Scientist: The target is the HTH LytTR-type domain-containing protein from Listeria grayi, or possibly one domain of it.

Target sequence: MAAEINYIQAMTGHRNHVIVKTINAEHIISMNLTQVKKAVPSKYFFTGLKSYVINLQNISGLFPQRKAILFKNQDTLSADPRTIKKIQVYQSEMGMIQ

Starting minibinder: NLSEEEKEEILNEELFEVILIVFDFVEKYLPGPVLAKFGGDKGNISVEIIRPKGSTPFKNKEEVEKYIEEYEKKHQ

Backbone model:
């Protein structure tokens, strides 16, 4: 099974490491989030957050009231409604919400 | 010829491809969390897969692909 990334998260207290959450596993790599934002395909990943880089193609639901982002593999990411609204606005601006 | 911005974009695209290749390999053959280092310098990528028994460095995508191919032949 090929790896597919749901999101990448900054590690609190470990500025040179990030956590990469794939559909199968969680990996720690020696990169900072700024480097990650440069490396990911910008048409598929949302890089407008301080602590996360999110794969927009793997989102199956955005639930501001439940403070949750749902991915296609049923994984969830907790996020406040303001963060979820930023994602919704970005998707609308890119024509991804239909 | 390519601008500096275009060269950086190509390097970043190759780096991301190698990251996915390494994760696919690790998930298939090395269960559990794996520490890896990824980088790029002067138009070249670098990769290091870090395991308790030692680390394996690579200078480019081709070396990673060749290592994986040989690993798969040996462990079938």
């Amino acid at each position: 099974m090929a790896a597919e990334i749901n999101y990448i998260q900054a590690m609190t207290g470990h500025r040179n490491h990030v956590i990469v959450k794939t559909i199968n596993a969680e990996h720690i790599i020696s990169m900072n989030l700024t480097q990650v934002k440069k490396a990911v395909p910008s048409k598929y990943f949302f890089t407008g957050l301080k602590s996360y880089v999110i794969n927009l193609q793997n989102i199956s639901g955005l639930f501001p009231q439940r403070k949750a982002i749902l991915f296609k593999n049923q994984d969830t990411l907790s996020a406040d409604p303001r963060t979820i609204k930023k994602i919704q606005v970005y998707q609308s601006e890119m024509g991804m919400i239909q | 010829n390519l601008s500096e911005e275009e060269k950086e974009e190509i390097l970043n695209e190759e780096l991301f491809e190698v990251i996915l290749i390494v994760f696919d390999f690790v998930e298939k053959y090395l269960p559990g969390p794996v520490l890896a280092k990824f980088g790029g310098d002067k138009g070249n990528i670098s990769v290091e897969i870090i395991r308790p028994k030692g680390s394996t460095p690579f200078k480019n995508k081709e070396e990673v692909e060749k290592y994986i191919e040989e690993y798969e032949k040996k462990h079938q």

Colleague: Every structure and outcome here is computed, and nothing is measured.

Scientist: The first variant of the binder is F16Q/L20Q. In its first helix, F16 lies against the target's I5, A39, V40, P41 and F45, and L20 also meets I5. What happens?

Colleague: It is far less likely to bind, by the model, which finds no reliable placement for it. Two polar amides probably make a poor cover for this nonpolar patch.

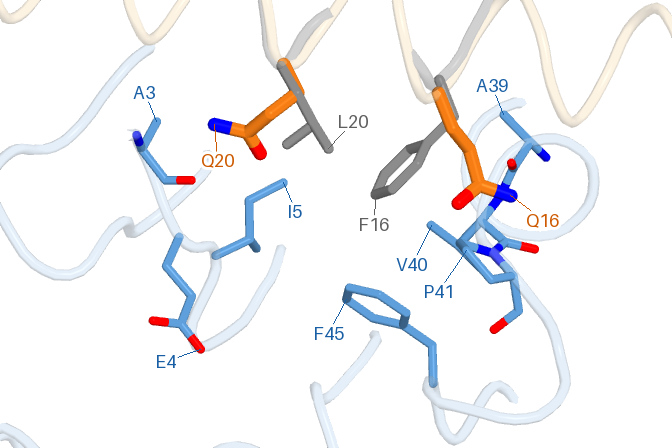
F16Q/L20Q laid onto the parent's pose near target I5, A39, V40, P41 and F45, with old side chains gray, new ones orange and target residues blue. Only one of the repeated predictions is pictured each time, with dashes for its possible hydrogen bonds; the text goes by what most predictions agree on, which may be fewer bonds.

Scientist: What about F16V/D24A? Besides changing that ring, it replaces an aspartate that hydrogen-bonds to the backbone of target A2.

Colleague: Predicted affinity falls sharply, and the binding geometry is uncertain. Valine may be too short to span the ring's patch, though the two mutations can't be separated here.

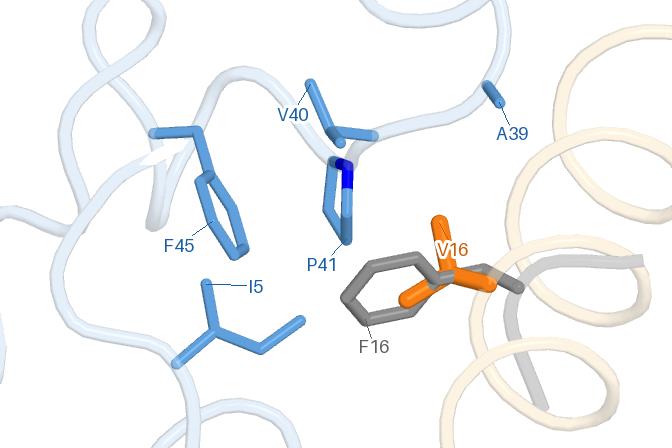
F16V beside target I5, A39, V40, P41 and F45.

Scientist: Next is L15E/K37L. Helix residue L15 grazes the target's M31 and A39, while K37, on the binder's first strand, rests against target S30.

Colleague: That ranks much lower, with no dependable pose. A new charge beside nonpolar residues could be costly, as could losing the lysine, but these sparse contacts don't settle it.

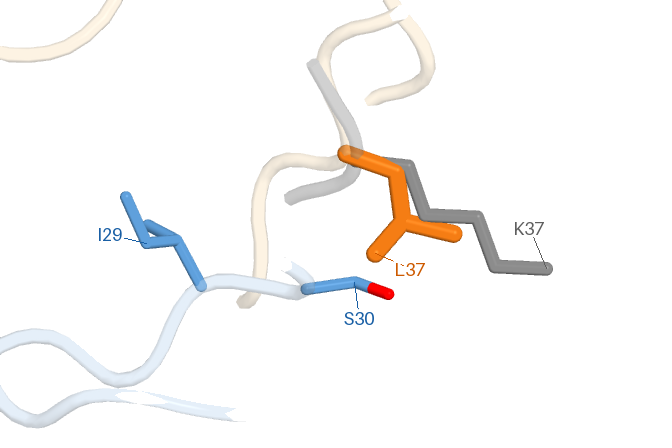
K37L laid onto the parent's pose near target I29 and S30.

Scientist: And A36L alone? This strand alanine makes a backbone hydrogen bond with target S30.

Colleague: It is predicted to improve binding greatly and becomes the parent. L36 keeps that bond, adds another to the backbone of target I28, and leans against I29. In the helix, F23 gains contact with target T22, and V26 with target H27. The larger side chain may help seat the strand along the target's edge.

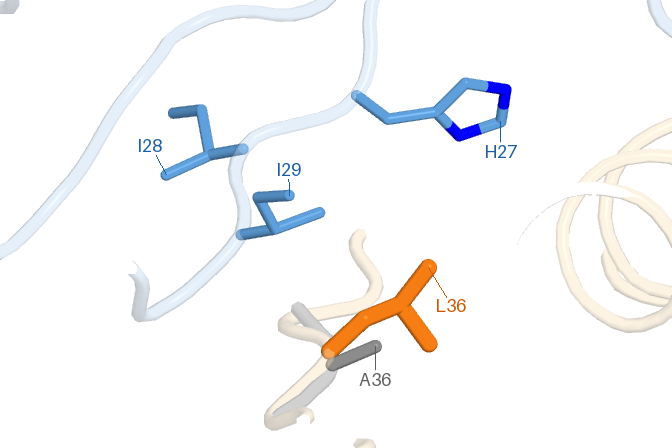
A36L beside target H27, I28 and I29.

Scientist: On that parent, how does L15V/F23H do? L15 is at the interface's fringe, and helix residue F23 sits among the target's I5, V20, T22, H27 and I29.

Colleague: It comes out far behind in the prediction, without a trustworthy complex. Histidine's polar ring plausibly suits that largely hydrophobic site poorly, although the valine may contribute.

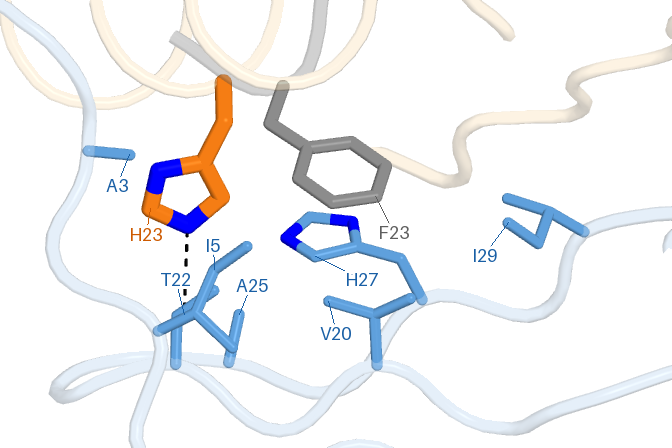
F23H among target I5, V20, T22, H27 and I29.

Scientist: Then D24A/P31K? D24 now simply touches target A2, and P31 is in a binder loop with no lasting target contact.

Colleague: This one ranks higher, and both mutations carry forward. A24 nestles against the target's M1, A2 and A3, while K31 makes no consistent contact. Binder L20 gains contact with A2 and a backbone hydrogen bond to A3, and F23 reaches A3 too. A small, uncharged side chain may let the target's N-terminus lie closer, though the loop change could also matter. It also makes valine the likelier problem in F16V/D24A.

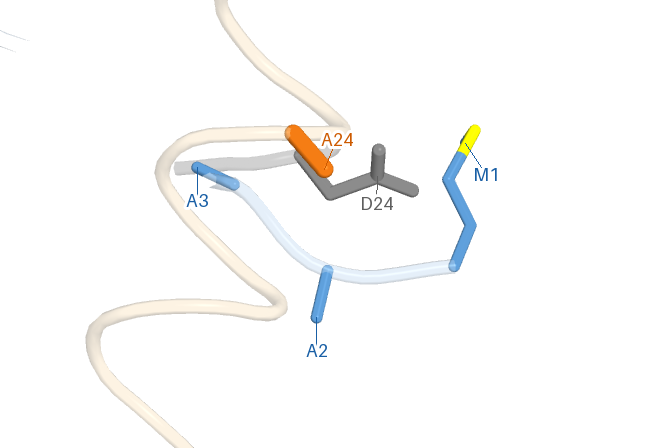
D24A beside target M1, A2 and A3.

Scientist: Consider L20E/L36I. L20 touches the target's A2 and I5 and bonds to A3, and L36 meets I29 and bonds to S30.

Colleague: The pair is predicted to impair binding, so the parent stays. Those backbone bonds survive, but E20 loses I5, I36 loses I29, and binder F23 slips off target A3. Glutamate is probably a poor partner for isoleucine, and branching near the backbone may hinder position 36.

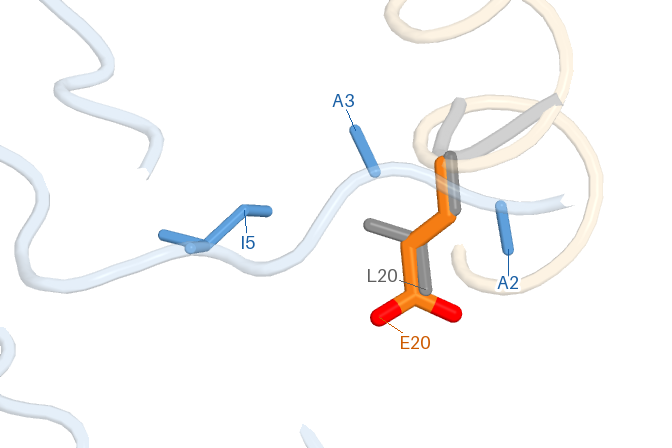
L20E near target A2, A3 and I5.

Scientist: What of I21Y/F23L, both in the helix? I21 only brushes target M1, and F23 contacts the target's A3, V20, H27 and I29.

Colleague: Predicted affinity rises, making this the new parent. Y21 lies against M1, and L23 keeps all four partners, so that site apparently needs no ring. Tyrosine may give the methionine a broader surface, but neither mutation is isolated. Binder L36 loses its contact with target I29, suggesting that this contact is dispensable.

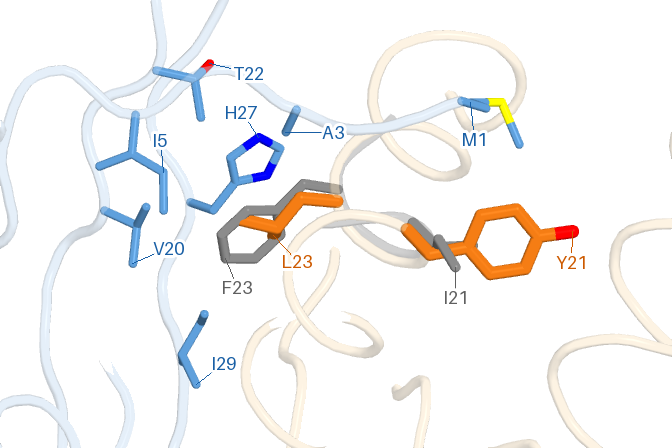
I21Y/F23L beside target M1, A3, V20, H27 and I29.

Scientist: Back on the strand, there is K37E/F38D. K37 touches target S30, and F38 covers the target's I29 and M31.

Colleague: The variant ranks far lower. E37 still meets S30, but D38 only skims S30 and M31, and binder L23 loses target A3 and I29. Despite some new contacts elsewhere, replacing a ring with a short acid likely leaves this greasy surface poorly covered. The charge reversal at 37 may add to the cost.

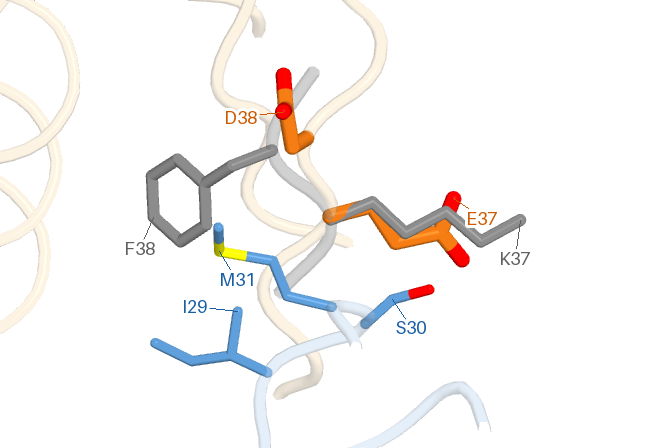
K37E/F38D beside target I29, S30 and M31.

Scientist: How about F16W/K28V? F16 still occupies the patch around target I5 and F45, and helix residue K28 has only a glancing contact with target M1.

Colleague: By the model, binding becomes much less likely. W16 keeps all the ring's partners and adds target I8, while V28 remains marginal. New contacts appear elsewhere, but binder L20 loses target I5 and its bond to A3, and Y21 loses M1. The bulkier ring may shift the helix, although K28V could share responsibility.

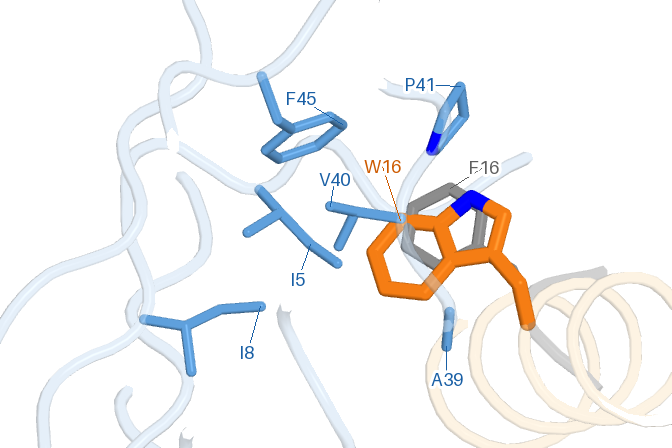
F16W among target I5, I8, A39, V40, P41 and F45.

Scientist: What does E27K do? This helix glutamate hydrogen-bonds to the target's T22, N24 and H27, and touches A25.

Colleague: Predicted affinity drops steeply. K27 retains only the A25 contact, and the binder's contacts with the target's N-terminus rearrange. A carboxylate can accept hydrogen bonds from several donors, whereas lysine's amine only donates, which probably explains why the network disappears.

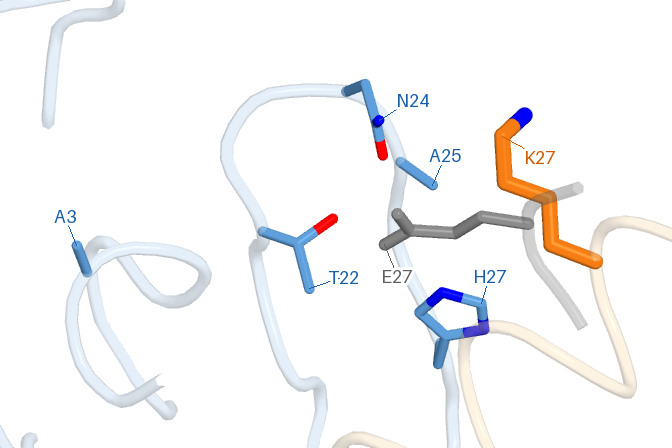
E27K near target T22, N24, A25 and H27.

Scientist: And Y21I/L23M? Y21 rests on target M1, and L23 sits against the target's A3, V20, H27 and I29.

Colleague: It comes out about level in the prediction, and the parent is kept. I21 hardly reaches M1, while M23 gives up I29 and picks up the target's I5 and T22. Flexible, nonpolar methionine seems acceptable here. The tyrosine may matter little, or the two effects may cancel.

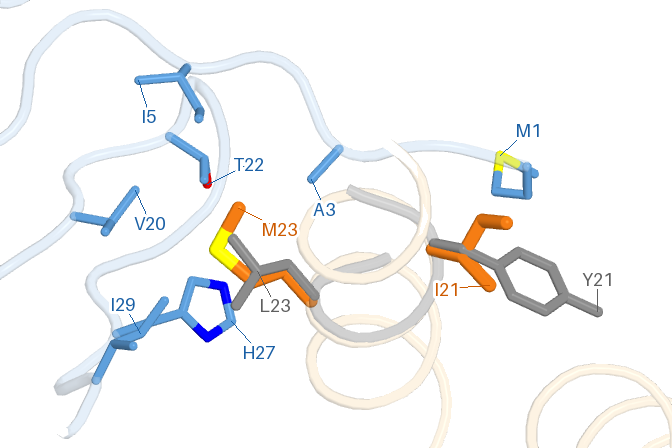
Y21I/L23M near target M1, A3, I5, V20, T22 and H27.

Scientist: Next comes E8W/F16I. Helix residue E8 forms a salt bridge with target K38, and F16 fills its usual patch.

Colleague: This is predicted to impair binding severely. W8 just grazes K38, and I16 only brushes the target's I5, A39 and V40, missing P41 and F45. Several helix contacts with the target's N-terminus also go. Either the lost charge pair or the shorter reach at 16 could be responsible.

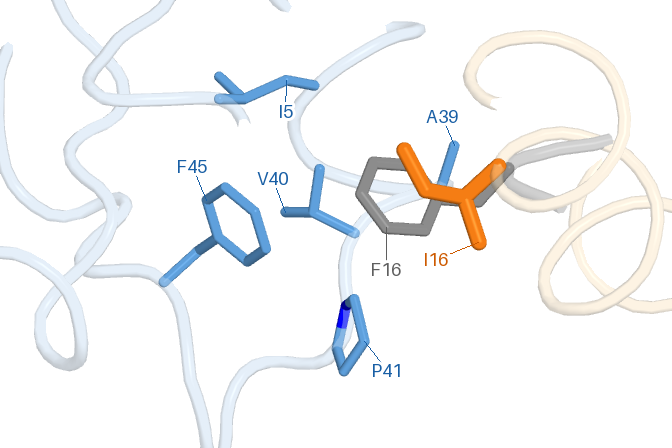
F16I near target I5, A39, V40, P41 and F45.

Scientist: What about I19L/L35Q? In the helix, I19 touches target M31, and on the strand, L35 lies against target I28.

Colleague: It falls well behind in the prediction. L19 switches to target I29, and Q35 holds no stable contact. Binder L36 regains I29 but loses its backbone bond to I28, and V26 loses target H27. Polar glutamine may loosen this end of the strand pairing, though I19L could also play a part.

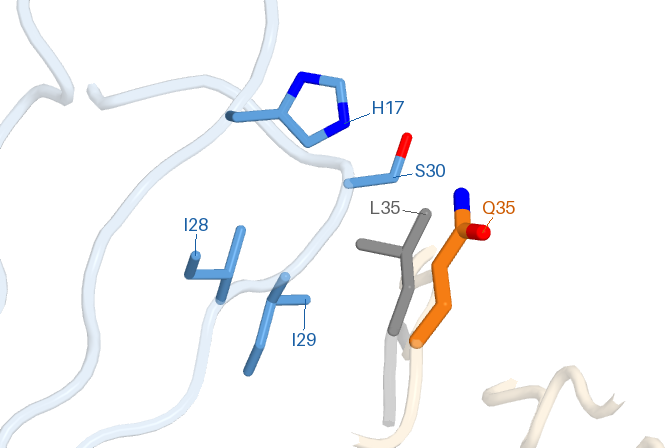
L35Q near target H17, I28, I29 and S30.

Scientist: And F16I by itself, changing the ring that spans target I5, A39, V40, P41 and F45?

Colleague: It ranks far below the parent. I16 manages only faint contact with A39 and V40. This mutation is therefore enough for a large predicted loss even with E8 retained. Being hydrophobic is apparently insufficient, and the site seems to need phenylalanine's reach and flat shape.

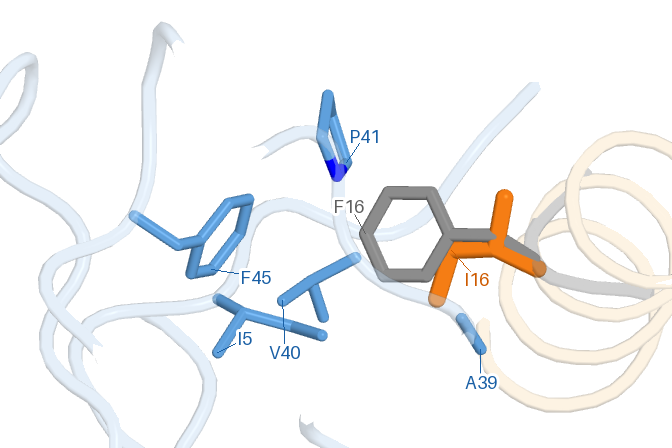
F16I on its own near target I5, A39, V40, P41 and F45.

Scientist: What happens with L23H, where leucine meets the target's A3, V20, H27 and I29?

Colleague: It is much less likely to bind, by the model, and no convincing pose emerges. Since phenylalanine, leucine and methionine are all accommodated, polarity is a likelier cause than size. Histidine could thus account for the L15V/F23H result as well.

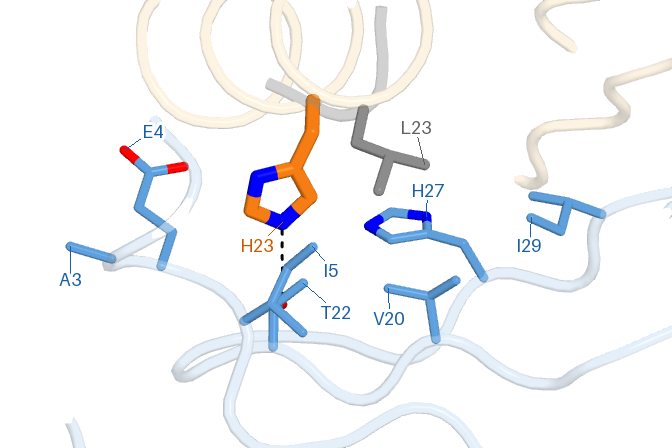
L23H among target A3, V20, H27 and I29.

Scientist: Which design is best overall?

Colleague: The one carrying I21Y/F23L/A24-for-D24 from the helix, P31K from the loop and A36L from the strand, written together as I21Y/F23L/D24A/P31K/A36L. It ranks far above the start and has a confidently predicted interface.

Final sequence: NLSEEEKEEILNEELFEVILYVLAFVEKYLKGPVLLKFGGDKGNISVEIIRPKGSTPFKNKEEVEKYIEEYEKKHQ

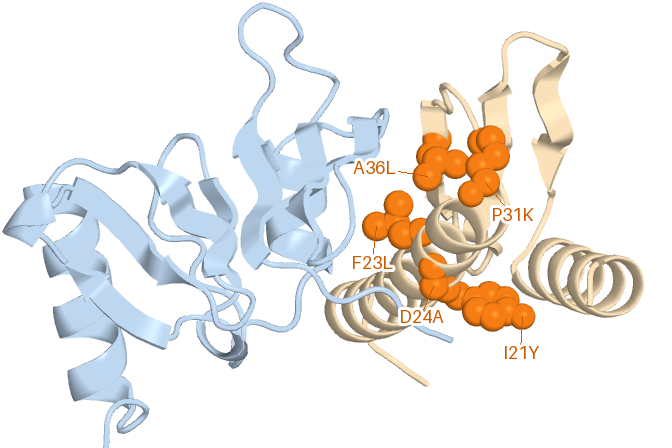
The whole final complex, with the target pale blue, the binder pale orange and side chains that differ from the start as orange spheres.

Scientist: So what does this target want from a binder?

Colleague: The predictions favor a helix with three anchors. These are phenylalanine at 16 for the target's I5 and A39–F45 patch, a nonpolar residue such as leucine at 23 for target V20 and I29, and glutamate at 27 to hydrogen-bond with target T22, N24 and H27. Alongside, they favor leucine at 36, in a strand whose backbone pairs with target I28 and S30.

Evidence from paired mutations is less certain. It supports hydrophobic binder residues at 20, 35 and 38, and a small alanine at 24 against the target's N-terminus. Binder E8 and N12 both engage target K38 in the model, but their individual worth is unknown.

The clearest things to avoid are isoleucine at 16, histidine at 23 and lysine at 27. Variants with other replacements at 16, or with polar or charged groups facing the nonpolar patches, also rank lower.